Client: The target is the bacterial ribonuclease VapC: MANTAIHLDTCFLIRALVPGTEQDRRLRQWLREGQPLCMTSIAWTEFLCGPLKPEELVLAEQIVTVRIDYSEQDARRAAEFFNATGRRRGTLADCMIAASARERGAALVTMNVQDFQCFESFGLKLA

The starting nanobody, numbered sequentially like the target, is: QVQLQESGGGLVQPGGSLRLSCAASGTISDSWLLGWYRQAPGKERELVASILFLGILSYAESVEGRFTISRDNVKNTLYLQMNSLKPEDTAMYYCRDSTTGSWGQGTQVTVSS

Predicted complex (target, then binder):
Amino acid sequence: MANTAIHLDTCFLIRALVPGTEQDRRLRQWLREGQPLCMTSIAWTEFLCGPLKPEELVLAEQIVTVRIDYSEQDARRAAEFFNATGRRRGTLADCMIAASARERGAALVTMNVQDFQCFESFGLKLA
Amino acid sequence: QVQLQESGGGLVQPGGSLRLSCAASGTISDSWLLGWYRQAPGKERELVASILFLGILSYAESVEGRFTISRDNVKNTLYLQMNSLKPEDTAMYYCRDSTTGSWGQGTQVTVSS
């Protein structure tokens, strides 16, 4: 496969739609290259929970062409991540997002790199 | 900052056609979304047609097949061709560049017998 899939987190997508940001430039380039852009159902849920204008939903659906269902394998991996990184309150969603990307060999793009760095030793790619 | 000005509205009978124009003071080819919105009295603005990044077109169900959005990047102008107009299309029509968040002044379309 010529391109590794990119998994976006919610905050990256929101920031990428603000003109002139670094995230805006990176996202546009991926779209020009035909890069597969994905979001886990967890991250997508977070996005949909925000106050959305209709145009924002239309745009996001065109950008994120693959919305990934959360599988039992993802759940098992997320539990491994959670247990191996301290069982910290409030980190479960991050573990789930990281696990989904890891199980698919995808690179995760996030505004919160420090929240995900602990998973790199377990094979998570950060972009 | 891009400024937008709508024109081309008017009074038309049901079944008629109008072509709206939206002149931009600068480049519109880089916008994430260029859109036509409408607002009927007492209602919220609604998106009726848009051009997304890379040229993908999107339409509200209420106007699909009747309205056509297009743009001329040389003239920096966005168009809305409205055919088979119905009384429920009566509204103030606005163009918007999602990149700047700017609203134009609007142009009135009135469809009545």

Consultant: All structures and outcomes here are computed, not measured in an experiment.

Client: What's T99R, in the binder's CDR3, likely to do to binding?

Consultant: Likely diminish it. The mutation replaces a small polar side chain with a long, positive one. Neither version has a reliable pose, so contacts can't explain the drop. The starting design remains the reference for comparison.

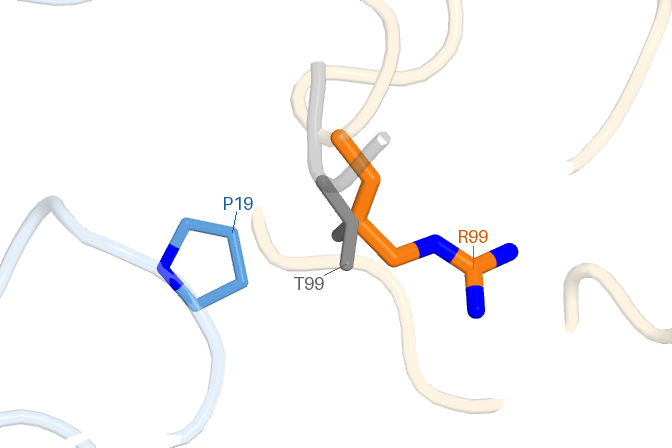
T99R near target P19, with the old side chain in gray, the new one in orange and the target's residues in blue. In every panel, a dashed line is a polar contact in that particular model; the description keeps to bonds found in a majority of the models.

Client: Say whether L33D+R96K hurts or helps binding.

Consultant: Hurts, by prediction. CDR1 trades a hydrophobic side chain for an acid, while CDR3 keeps a positive charge in a different shape. The binder's placement is still uncertain, and I can't separate the two effects.

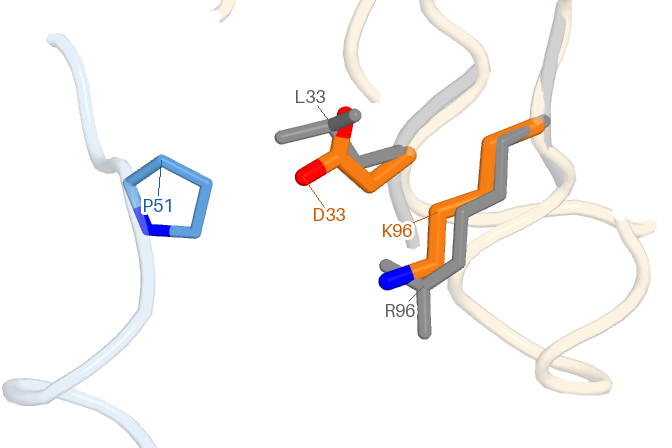
L33D+R96K near target P51, with the old binder laid onto the new pose.

Client: Is the S29A mutant a gain or a loss for binding, in your view?

Consultant: Seemingly neither; a predicted wash. Removing this CDR1 hydroxyl is a small change, and the pose stays unresolved. The reference keeps serine.

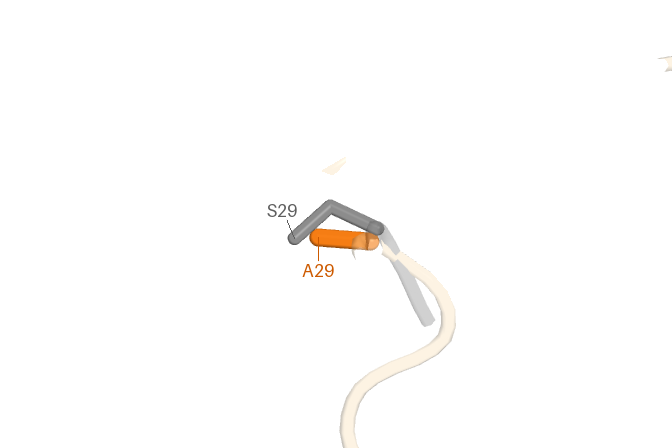
S29A, with no target residue close enough to be drawn.

Client: Would the W32Q mutant be a stronger or a weaker candidate?

Consultant: Weaker, the predictions suggest. Glutamine can still hydrogen bond, but lacks tryptophan's broad aromatic surface. That surface may matter in CDR1, though there is no dependable pose to show how.

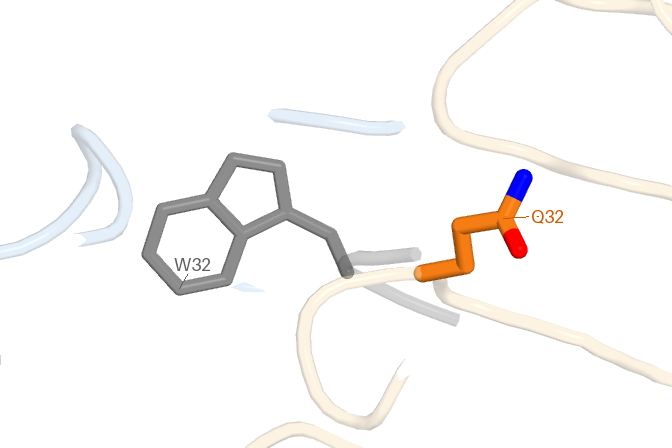
W32Q, with the old binder laid onto the new pose and no target residue close enough to be drawn.

Client: What's F53Q likely to do to binding?

Consultant: Likely diminish it. Here CDR2 gives up an aromatic ring for a polar amide. Neither version docks convincingly, so I can't name a lost contact. The starting design is still the reference.

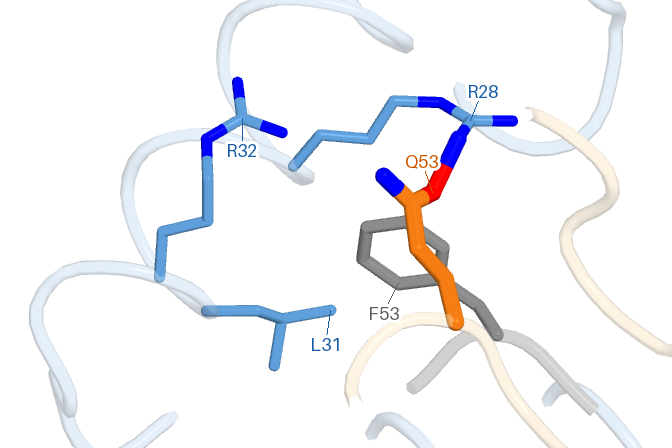
F53Q beside target R28, L31 and R32.

Client: Does T99D+G101E hurt or help?

Consultant: It's predicted to help, and a well-defined pose appears. In CDR3, D99 rests against target P19 and forms a salt bridge with target R28, while E101 makes no lasting contact. The charge pairing is a plausible contributor, but the mutations arrive together, so neither can take the credit alone. This mutant becomes the reference.

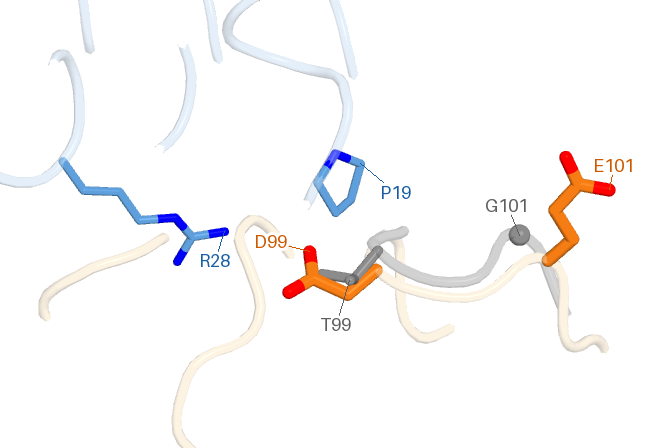
T99D+G101E with target P19 and R28.

Client: Would you call L33I+D99T a gain or a loss?

Consultant: Seemingly a loss, as modelled. In the reference, binder L33 lies against E55, V58 and L59 on a target helix, and D99 meets target P19 and R28. The mutant branches position 33 closer to the backbone, restores threonine at 99, and no longer has a clear pose. Either mutation could be responsible, so the reference stands.

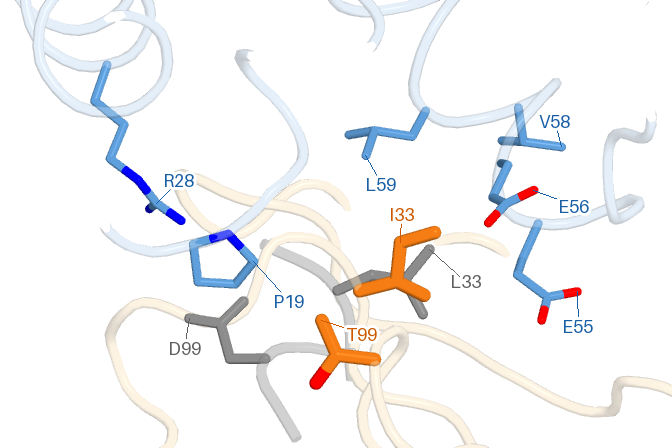
L33I+D99T with target P19, R28, E55, V58 and L59.

Client: Would W32D+L33W+L54I make a stronger or a weaker candidate?

Consultant: Much weaker, by prediction. Binder W32 normally nestles among target L27, R28, L31, L59 and I63 and hydrogen bonds to D24. Aspartate would put a charge in that largely hydrophobic site, near another acid. Position 33 also grows much bulkier, and binder L54, which touches target L31 from CDR2, changes shape. The pose becomes unreliable, and the blame can't be divided.

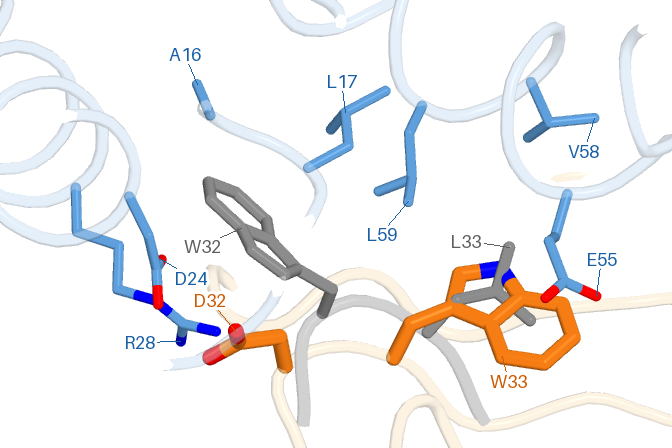
W32D and L33W laid onto the earlier design's pose, with target residues including D24, R28, E55, V58 and L59.

Client: What's F53L likely to do to binding?

Consultant: Likely diminish it sharply. Binder F53 lies against target R28, L31 and R32, and with leucine the binder has no settled placement. Hydrophobicity alone appears insufficient. A flat ring can cover the leucine and lie along the arginines, which may be why neither glutamine nor leucine replaces it.

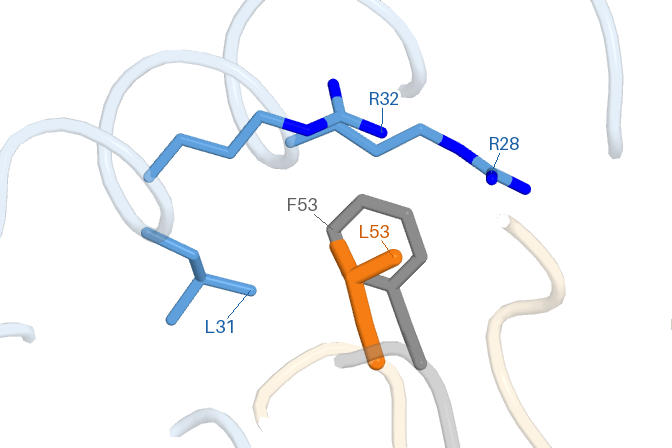
F53L with target R28, L31 and R32.

Client: Say whether F53Y hurts or helps.

Consultant: Neither, in the predictions. Tyrosine keeps the packing against target R28 and L31, and meets R32 through a hydrogen bond. That supports the idea that the ring is what counts, since the added hydroxyl brings no clear benefit. The reference keeps phenylalanine.

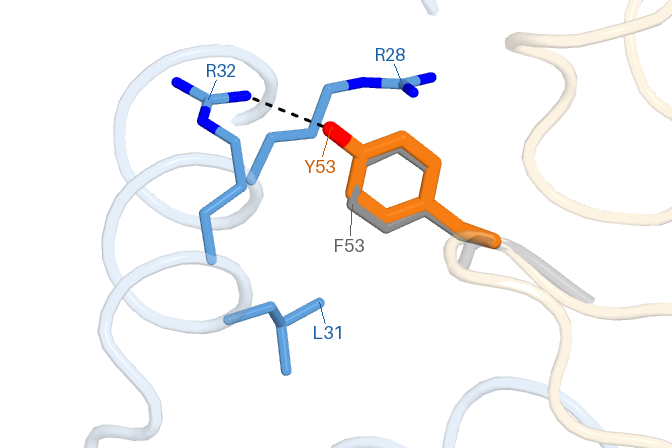
F53Y with target R28, L31 and R32.

Client: Is S29Y+L57T+S58H a gain or a loss?

Consultant: A predicted loss. Binder positions 29 and 57 have no consistent target contact before or after. In CDR2, H58 sits against target V58, which serine only grazed, but binder D99 loses its contact with target P19. Closer packing in one spot doesn't ensure a better interface, and no single mutation stands out as the cause.

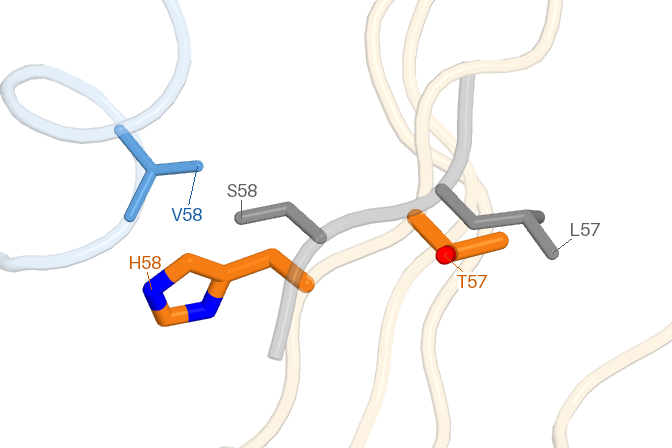
S58H and L57T with target V58.

Client: Would the L33Y mutant be stronger or weaker?

Consultant: Far weaker, the modelling suggests. Leucine fits against target E55, V58 and L59, whereas tyrosine leaves no trustworthy pose. I infer that there is too little room against this helix for a large ring, which would also fit the earlier mutant carrying tryptophan here.

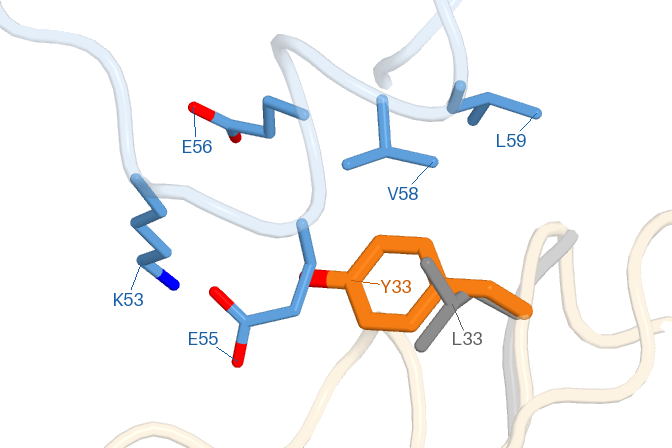
L33Y with target K53, E55, E56, V58 and L59.

Client: What's D99N likely to do to binding?

Consultant: Likely enhance it. Asparagine keeps the contact with target P19 but gives up the salt bridge to R28, and elsewhere binder L54 gains packing against target R32. So the salt bridge is dispensable. Perhaps a neutral side chain of similar shape lets the loops settle better. This mutant is the new reference.

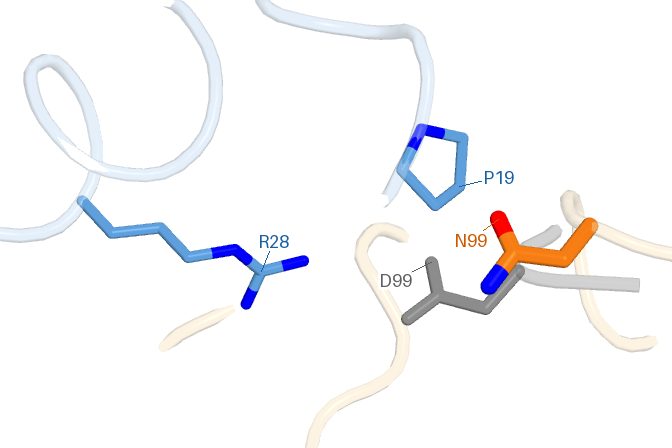
D99N with target P19 and R28.

Client: Does L52N hurt or help?

Consultant: Helps, by prediction. This CDR2 leucine lies against target V58, L59 and Q62. Asparagine keeps the L59 contact and hydrogen bonds to Q62, while the V58 contact goes, as does binder L54's packing against target R32. Giving the glutamine a polar partner seems to outweigh the lost packing. L52N carries forward into the reference.

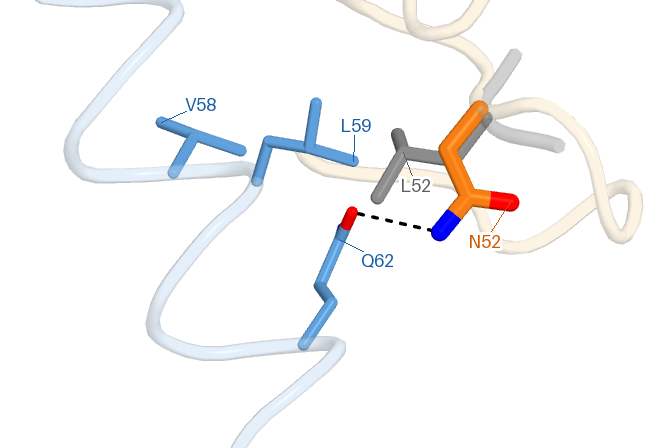
L52N with target V58, L59 and Q62.

Client: Would you count L33I+R96F+N99P as a gain or a loss?

Consultant: Seemingly a gain, as computed. Binder R96 has a salt bridge to target E55, but also sits near the like charge of target K53. F96 removes both interactions and packs against E55 instead. I33 adds E55 to the V58 and L59 contacts that leucine makes in the reference, and framework residues Y37 and L47 also close in on E55. P99 leaves target P19 and only brushes K53 and E56.

Relief of charge repulsion and snugger packing around E55 could both contribute, though no mutation is isolated. All three enter the reference, including L33I, which earlier belonged to a losing pair.

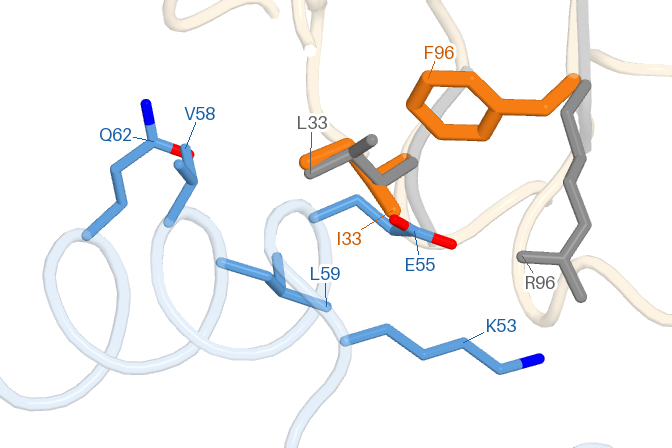
L33I and R96F with target K53, E55, V58, L59 and Q62.

Client: Would F53N+F96H be a stronger or a weaker candidate?

Consultant: Much weaker in the predictions, and the pose shifts. Binder N53 hardly reaches target R28, where phenylalanine covers R28, L31 and R32. Binder H96 rests on target K53 instead of E55. Binder I33, Y37 and L47 also lose their packing against target V58, E55 and P54, respectively. The result fits the need for a ring at 53, but H96 may share the blame.

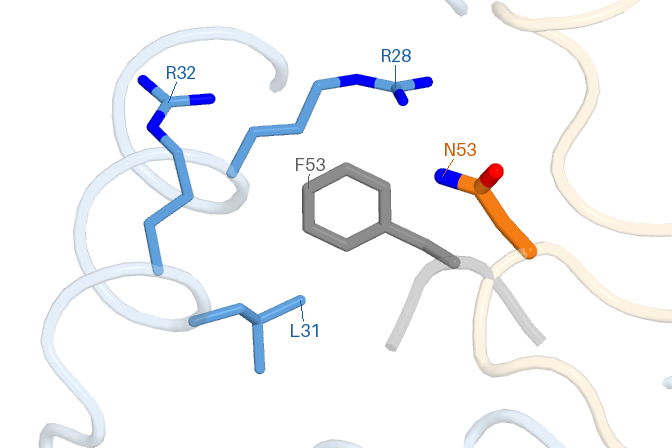
F53N with target R28, L31 and R32.

Client: What's L57Y likely to do to binding?

Consultant: Likely diminish it. Leucine and tyrosine at this CDR2 position both just skim target Q62, so the contacts don't explain the decline. The reference keeps leucine.

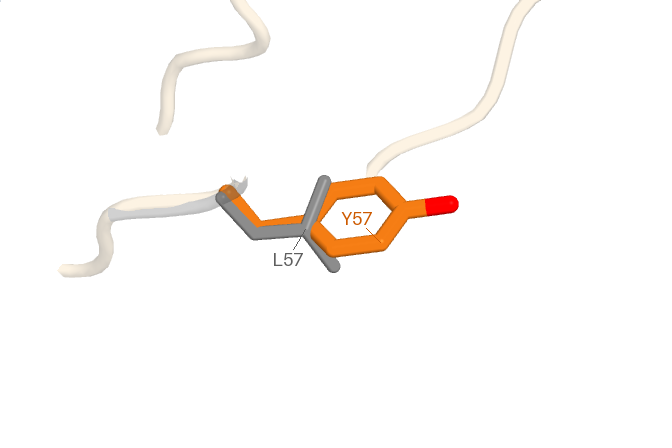
L57Y, with no target residue close enough to be drawn.

Client: Say whether D30T hurts or helps.

Consultant: It's predicted to hurt badly. In CDR1, D30 has a backbone hydrogen bond with target R28, and with threonine the pose is no longer credible. A backbone bond doesn't itself require aspartate, so the explanation is uncertain. The side chain may help shape the loop, or its charge may suit the nearby arginine. D30 stays.

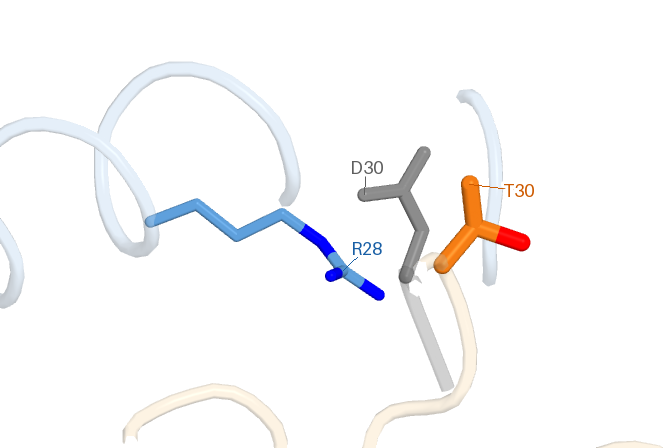
D30T with target R28.

Client: Which design comes out best overall?

Consultant: The reference carrying L33I+L52N+R96F+T99P+G101E relative to the start. It is predicted to bind far better than the starting design, with a confidently modelled interface.

Its sequence is: QVQLQESGGGLVQPGGSLRLSCAASGTISDSWILGWYRQAPGKERELVASINFLGILSYAESVEGRFTISRDNVKNTLYLQMNSLKPEDTAMYYCFDSPTESWGQGTQVTVSS

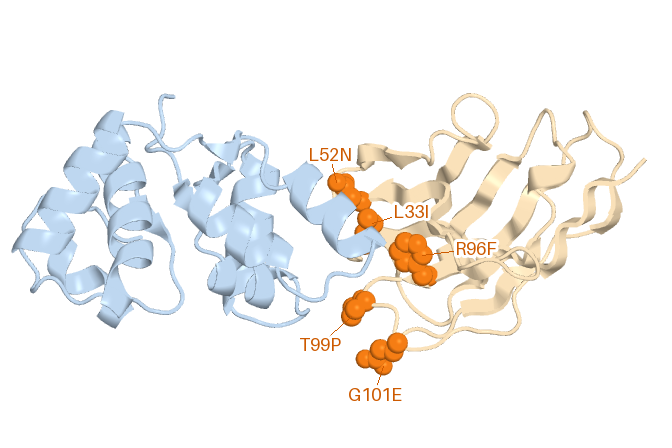
The whole final complex, with the target in pale blue, the binder in pale orange and the side chains that differ from the start as orange spheres.

Client: What does this target want from a binder?

Consultant: The predictions favor hydrophobic packing on its helices, supported by well-placed hydrogen bonds. In CDR1, they favor tryptophan at 32, which contacts target L17, L27, R28, L31, L59 and I63 and hydrogen bonds to D24 and the backbone of A16. Beside it, they favor aspartate at 30, by target R28, and a compact aliphatic side chain at 33, against target E55, V58 and L59.

In CDR2, they favor phenylalanine or tyrosine at 53, across target R28, L31 and R32, and asparagine at 52 as a partner for target Q62. Binder L54 and I56 add packing against target L31 and Q62, respectively.

Around target E55, the favored design packs F96 and S98 from CDR3 with framework Y37 and L47. Those framework residues also cover target P54, and Y37 hydrogen bonds to E55. Binder position 99 needs no charge, though proline there, like F96 and I33, is supported only as part of a combination.

The predictions argue against losing the aromatic rings at binder positions 32 and 53, crowding 33 with a large ring, or putting threonine at 30 or tyrosine at 57. They also caution against keeping a salt bridge for its own sake, since the design improves when those at 99 and 96 are given up.